# Shaping a minibinder to the helical face of NusB

The starting design was an 82-residue helical minibinder modelled against the transcription termination protein NusB from Pseudomonadota. All structures and binding outcomes described here were computed, and no affinity measurements support them.

Target sequence: MVREQRPIDAKVDGALAAGWPLARIEAVLRAIFRAGAYELMYRKDVPARVVITEYVDVAHGFYGGDEPGLVNAVLDAVAHEVRPAEFQGRDGTAEGAGRGRGRG

Starting design: MSKDTYAVILTVPLKDLLRALKENEGDPKRQMKIFEGAAREIMAVLMQLRKENRADFRELGAQFAKPMMKAKRAIERAAANQ

The predicted pose of the binder on its target:
């Protein structure tokens, strides 16, 4: 996990809204993003939607505000980027429409 | 090891705990056994952090106590309703 921290942080930062850099986020919430993104990127044995749900549950243990919704949104964005095959068809994501690659 | 690294290491056993509690709904005696195992894992990590940085230990310990106590109380409520 330590060796993958930079690619993990890059994916999480890409999914966060402008003005919300990962370094300014509270440490526990940052850890939830990092752990969730790690599982999405490097653990193929668990469906992405299950990973997301589990980390949203973790966030509910810490926070009563908007934070669990943010975890859902950020990890969903990461999942769509790193596991596009799991989301094809119904979510309206077509090849080329999700141009989050460095050409955008 | 940094505070951020410890926070990630602590988050995973908490996530696994919450999954296992869901998998064992309706069996609060088993849920409590699972909870006690996760609590030992989390405490072992926190004790290592305490050796390295007592302020970070106090901060992360207080933060992680919240979801752990919430989970324990939910199990105890389920047990009382049986």
């Amino acid at each position: 996990m330590v060796r993958e921290q930079r690619p993990i942080d890059a994916k999480v930062d890409g999914a966060l809204a402008a003005g919300w850099p990962l370094a300014r986020i509270e440490a526990v919430l940052r850890a939830i993003f990092r752990a969730g993104a790690y599982e999405l990127m490097y653990r193929k044995d668990v469906p992405a939607r299950v990973v997301i749900t589990e980390y949203v549950d973790v966030a509910h243990g810490f926070y009563g505000g908007d934070e669990p919704g943010l975890v859902n949104a950020v990890l969903d964005a990461v999942a769509h980027e790193v596991r596009p095959a799991e989301f094809q068809g119904r979510d309206g994501t077509a090849e080329g429409a999700g141009r989050g690659r460095g050409r955008g | 090891m940094s505070k951020d690294t410890y926070a990630v290491i602590l988050t995973v056993p908490l996530k696994d705990l919450l999954r296992a509690l869901k998998e064992n709904e309706g069996d609060p005696k088993r849920q409590m056994k699972i909870f006690e195992g996760a609590a030992r894992e989390i405490m072992a990590v926190l004790m290592q952090l305490r050796k390295e940085n007592r302020a970070d230990f106090r901060e992360l310990g207080a933060q992680f106590a919240k979801p752990m106590m919430k989970a324990k109380r939910a199990i105890e409520r389920a047990a009382a309703n049986q």

Binder helix 1 lay across a nonpolar patch that included NusB's A31, I32, Y55, V58 and F62, presenting V8, T11, L14 and L18. Salt bridges flanked the patch: the binder's D4 paired with the target's R30 and R34, while its K15, R19 and K22 faced the acidic E39, E54 and D57. Binder helix 3 reached the target's E26, V28 and H60 to F62. Each variant was built on the best design so far, and mutations always refer to the binder.

## Helix 1 and the outer surface

With K3A/V8G/K22I, predicted binding worsened greatly, and the complex could not be modelled reliably. The binder's K3 had only grazed NusB's A27, but V8 had rested against the target's M1, A31 and R34, and K22 had paired with its D57. Glycine offers no side chain for packing and tends to destabilize helices, while isoleucine cannot form a salt bridge. Either loss could have mattered, and the starting design was retained.

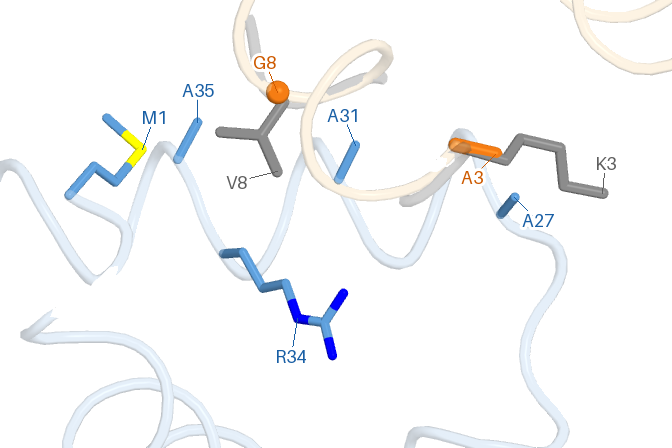
V8G and K3A are overlaid on the earlier pose near NusB's M1, A27, A31 and R34, with old side chains gray, new ones orange and target residues blue. In every panel, a dashed line is a polar contact in that particular model; the description keeps to bonds found in a majority of the models.

The computed effect of R30E/R54P/G61A on binding was favorable, and this became the best design so far. Binder position 30 lay in helix 2, and positions 54 and 61 in helix 3. None touched the target consistently before or after, so contacts did not explain the gain. An effect on the binder's own fold was conceivable, since alanine favors helices more than glycine does, but no mutation was tested alone. All three were carried forward.

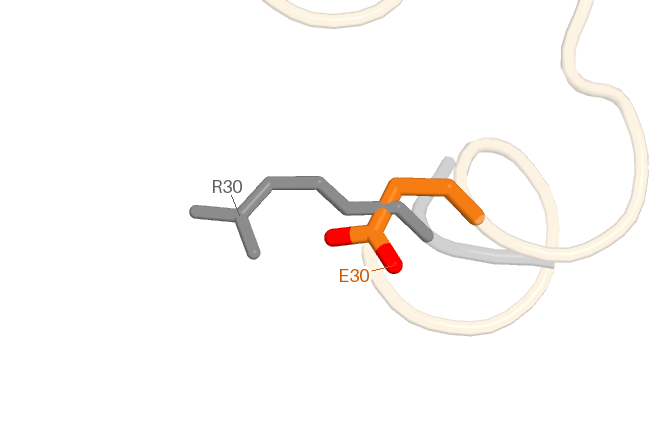
The binder's R30E is shown with no target residue close enough to draw.

Compared with that design, K15V/K22H/F64L was strongly negative for predicted binding and was set aside. No dependable pose emerged. The binder's K15 had done two jobs, pairing its charged tip with NusB's E39 and E54 while lying against E54, Y55 and V58. Valine has neither the charge nor the reach for this. Histidine, usually neutral, was also a doubtful substitute in the salt bridge to the target's D57, and leucine removed the ring that had met its F62.

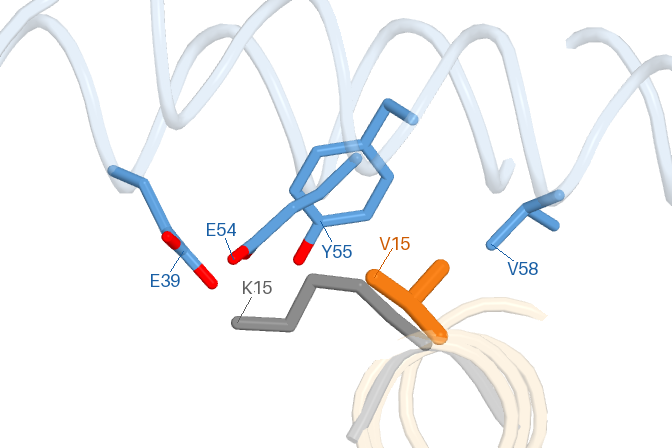
K15V is overlaid on the earlier pose beside NusB's E39, E54, Y55 and V58.

The V8L/T11D/K70S variant was expected to bind far more weakly than the best design so far and was dropped. Its position on the target was uncertain. The binder's T11 had nestled against NusB's I32 and Y55, where aspartate would bring a charge into largely nonpolar surroundings. Burying an unpaired charge is costly, making this a plausible cause. However, leucine also added bulk beside the target's A31 and R34, and serine shortened the side chain that had reached its H60.

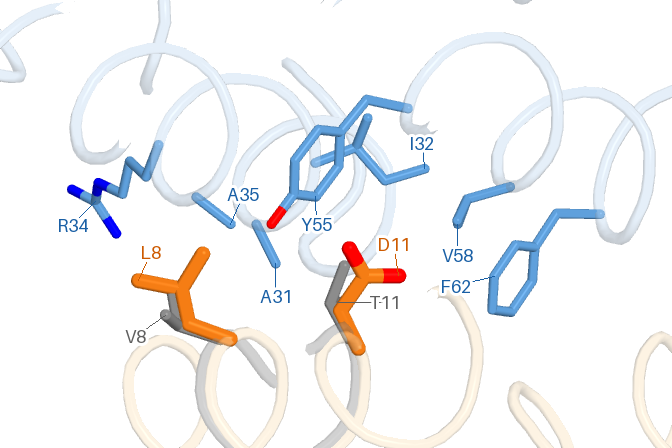
T11D and V8L are overlaid on the earlier pose among NusB's A31, I32, R34, Y55 and neighboring residues.

## The polar rim

K70D was predicted to be detrimental and was not kept. From binder helix 3, K70 had formed a hydrogen bond to the backbone of NusB's H60, whereas aspartate made no lasting contact. Lysine can donate a hydrogen bond to a backbone carbonyl, but aspartate is shorter and normally only accepts them. This single mutation suggested that even a contact at the edge of the site contributed.

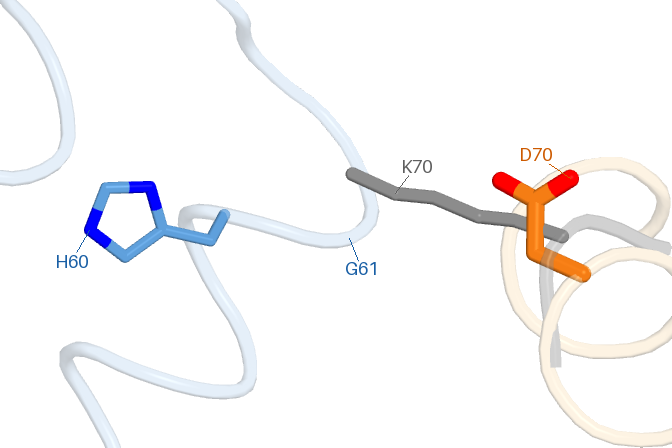
K70D is shown beside NusB's H60 and G61.

Modelled binding worsened sharply with D4E/L14E/K15R, which gave no credible complex and was discarded. Two mutations preserved charge, although they altered the geometry available for the binder's salt bridges: D4 to NusB's R30 and R34, and K15 to its E39 and E54. L14E was chemically more drastic, placing a carboxylate where leucine had covered the target's V58 and F62. It was the likeliest culprit, though the combination could not establish that.

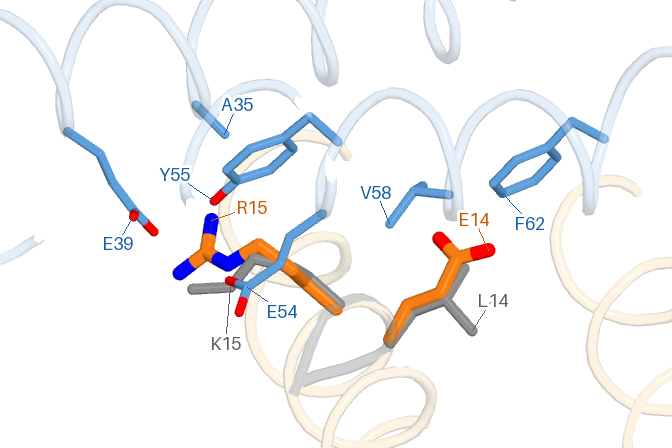
K15R and L14E are overlaid on the earlier pose near NusB's E39, E54, Y55, V58 and F62.

The predicted effect of R19Y/K22G/Q63N was also severely detrimental, so the best design so far stood. The variant could not be placed with confidence. It removed two positive charges from binder helix 1, those of R19, paired with NusB's E54, and K22, paired with D57. It also shortened the binder's Q63, which had leaned on the target's V28. Poorer charge complementarity was a reasonable explanation, perhaps compounded by glycine in the helix.

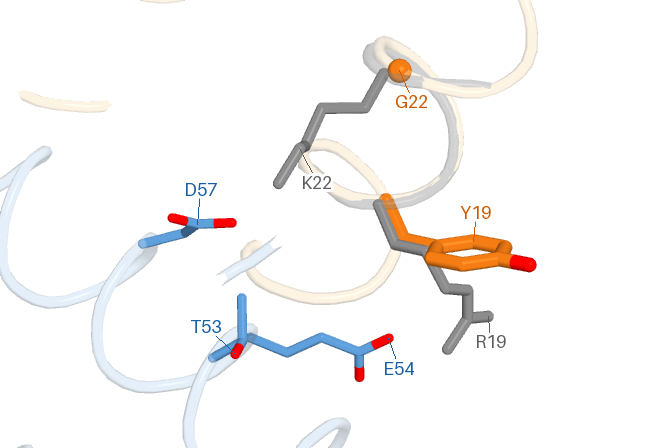
R19Y and K22G are overlaid on the earlier pose opposite NusB's T53, E54 and D57.

## The central patch and its borders

Against the best design so far, T11I was positive for computed binding and was carried forward. Threonine in binder helix 1 had contacted NusB's I32 and Y55. Isoleucine kept both contacts and also reached A31 and F62. The two amino acids branch at the same carbon, but isoleucine replaces the hydroxyl with an ethyl group. This modest nonpolar extension apparently filled the patch better without crowding it.

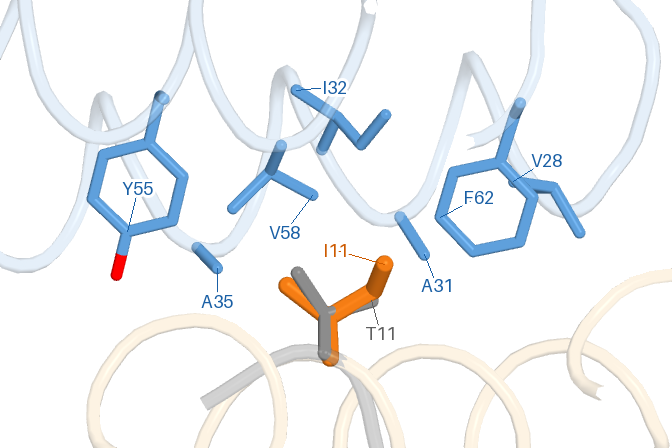
T11I is shown among NusB's A31, I32, Y55, F62 and neighboring residues.

The R19E variant was expected to bind more weakly than this new design, and arginine was retained. The binder's R19 had formed a salt bridge with NusB's E54. Glutamate still touched E54, but brought its negative charge close to both E54 and D57. Attraction had presumably given way to repulsion, illustrating how a side chain can fit a space yet be chemically unsuited to it.

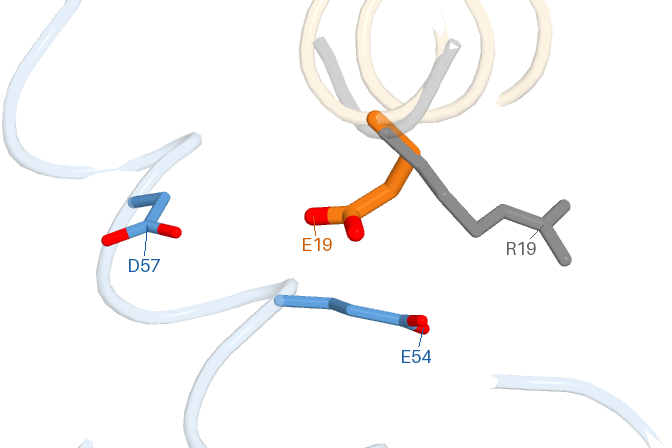
R19E is shown opposite NusB's E54 and D57.

F64M proved inconsequential for predicted binding and was not adopted. Like phenylalanine, methionine at this position in binder helix 3 rested on NusB's F62. Nearby, the binder's I11 gained contact with the target's V58 and lost it with A31. A flexible nonpolar side chain thus seemed able to stand in for the aromatic ring.

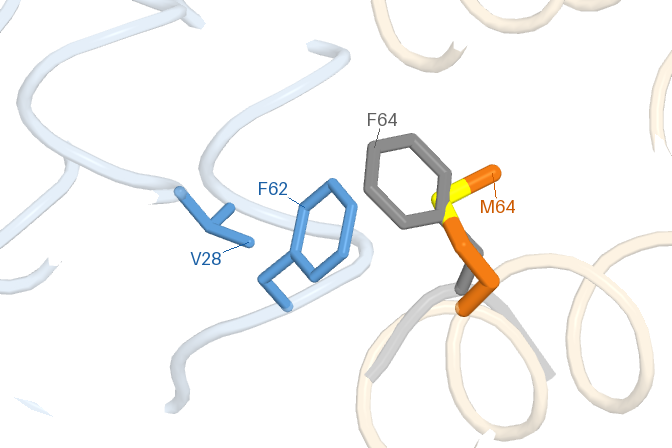
F64M is shown beside NusB's V28 and F62.

Predicted binding held with V8T/D16N/Q63R, and the best design so far was unchanged. At binder position 8, threonine touched NusB's A35 where the similarly shaped valine had touched A31. Position 16 made no regular contact in either form. At position 63, arginine turned a hydrogen bond with the target's E26 into a salt bridge and stayed against V28, but lost F62. The binder's I11 also picked up the target's A35 and V58. These changes may have been individually minor or may have offset one another.

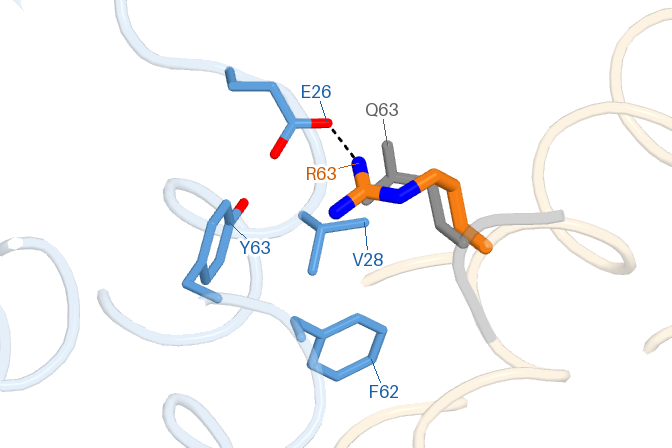
Q63R is shown near NusB's E26, V28, F62 and Y63.

## Along helix 1 and beside helix 3

The modelled effect of L14W/K15Y/L60V was highly detrimental, with no reliable binding arrangement, and the variant was dropped. The binder's L60 had scarcely brushed NusB's V28, so the other mutations were more suspect. Tryptophan added considerable bulk where L14 had met the target's F62. Tyrosine might have preserved some of K15's packing against Y55 and V58, but could not reproduce its salt bridges to E39 and E54.

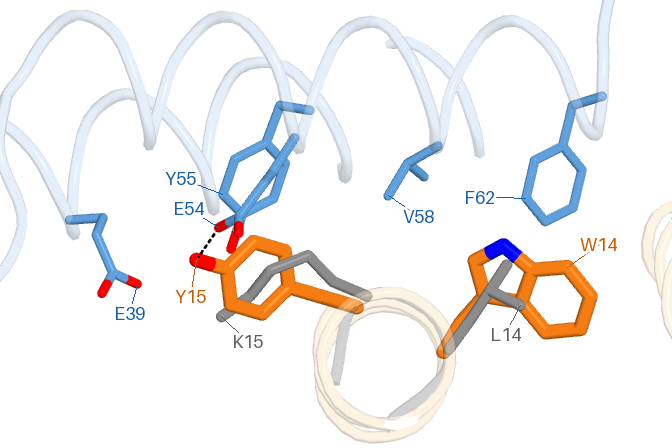
K15Y and L14W are shown near NusB's E39, E54, Y55, V58 and F62.

In the comparison with the best design so far, D4E/L18P/R19L was strongly negative for predicted binding and was not pursued. It too lacked a trustworthy pose. The binder's L18 had contacted NusB's V58 from within helix 1, where proline would interrupt backbone hydrogen bonding. R19L removed the charge facing the target's E54, and D4E lengthened the partner of its R30 and R34. Because D4E had appeared only alongside harsher mutations, its own effect remained unknown.

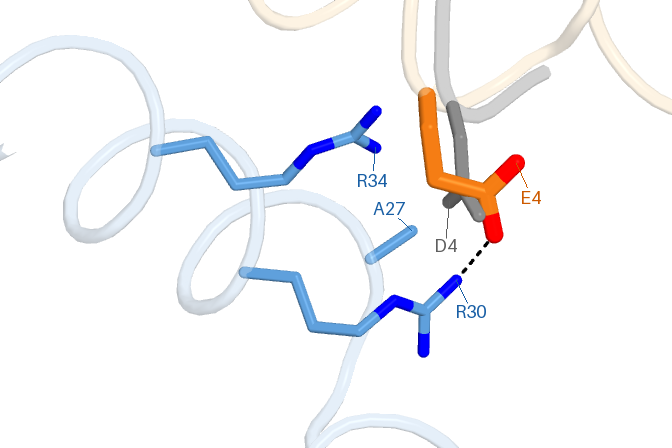
D4E is shown beside NusB's A27, R30 and R34.

For I11W, binding was expected to be far weaker, and isoleucine stayed. The binder's I11 had fitted among NusB's A31, I32, Y55 and F62, whereas tryptophan yielded no convincing complex. Its rigid double ring was probably too large for the space between the helices. Together with T11I, this suggested that added nonpolar bulk helped only within a size limit.

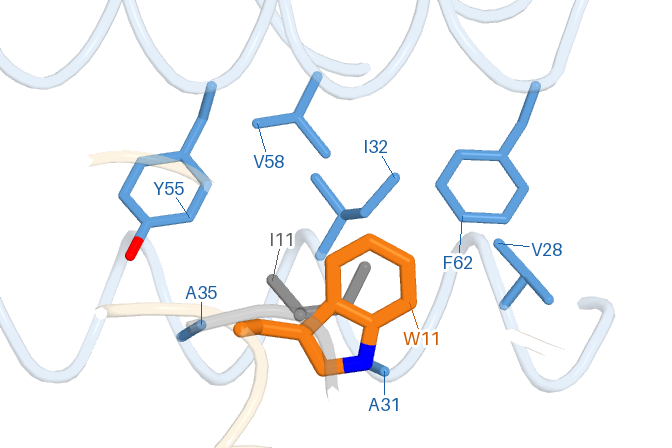
I11W is shown among NusB's A31, I32, Y55, F62 and neighboring residues.

K66A was computed to be inconsequential and was not carried forward. The binder's K66, in helix 3, had hydrogen bonded to the backbone of NusB's F62 in the starting design, but by now only skimmed G61 and F62. Alanine kept a faint contact with G61. Unlike K70, this lysine apparently had little to contribute.

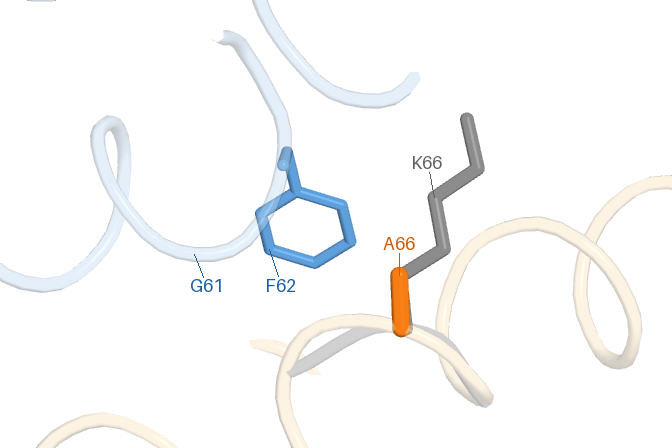
K66A is shown beside NusB's G61 and F62.

Predicted binding worsened greatly with D4S/I11M/L18Y, which was not kept, although a complex could still be modelled. Serine at binder position 4 reduced the salt bridges with NusB's R30 and R34 to hydrogen bonds. Methionine at position 11 retained the target's A31, I32 and F62 but lost Y55. Tyrosine at position 18 touched D57 as well as V58, and the binder's L14 and K70 gained contacts with the target's V58 and G61, respectively. These additions evidently did not compensate, perhaps because charge pairing and central fit mattered more.

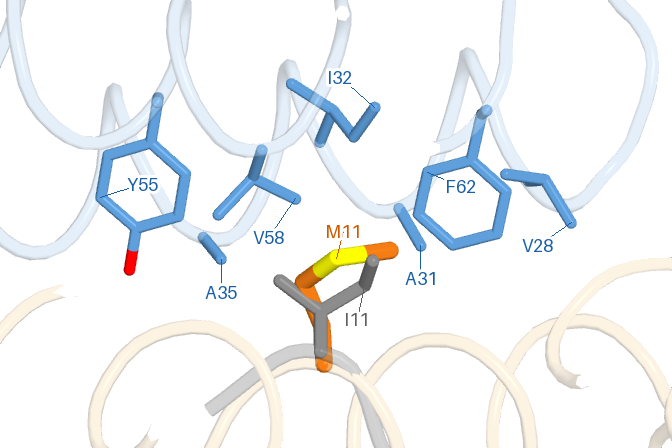
I11M is shown among NusB's A31, I32, Y55, F62 and neighboring residues.

## What NusB asks of a binder

The best design overall carried T11I/R30E/R54P/G61A. It was predicted to bind better than the starting design, with a confidently modelled interface.

Final design: MSKDTYAVILIVPLKDLLRALKENEGDPKEQMKIFEGAAREIMAVLMQLRKENPADFRELAAQFAKPMMKAKRAIERAAANQ

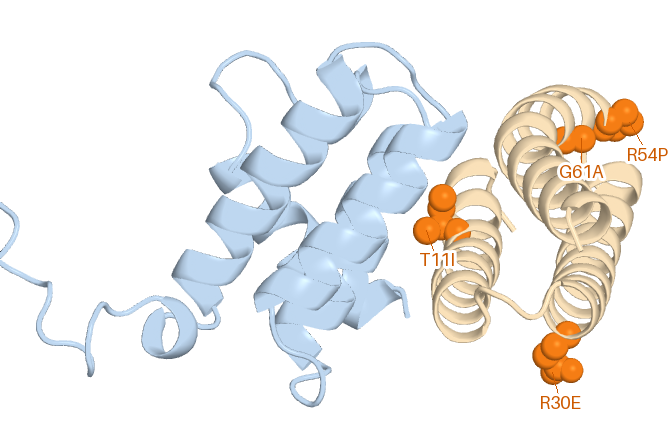
The final complex is shown with NusB pale blue, the binder pale orange and the side chains that differ from the start as orange spheres.

The predictions favored a close-fitting nonpolar center bordered by complementary charges. Binder position 11 did best with isoleucine against NusB's A31, I32, Y55 and F62. Around it, the binder's V8, L14, L18, F64 and P67 completed the packing, with methionine tolerated at position 64.

At the rim, single mutations supported a positive charge at binder position 19, facing NusB's E54, and a long hydrogen bond donor at position 70, reaching the H60 backbone. Combined mutations gave less direct support for keeping the binder's D4 opposite the target's R30 and R34, K15 opposite E39 and E54, and K22 opposite D57. Binder position 66 was permissive, and positions 8 and 63 accepted threonine and arginine in combination.

The predictions argued most directly against tryptophan at binder position 11 and acidic residues at positions 19 and 70. More tentatively, they disfavored charges within the nonpolar patch, and glycine or proline substitutions along the contact face of helix 1.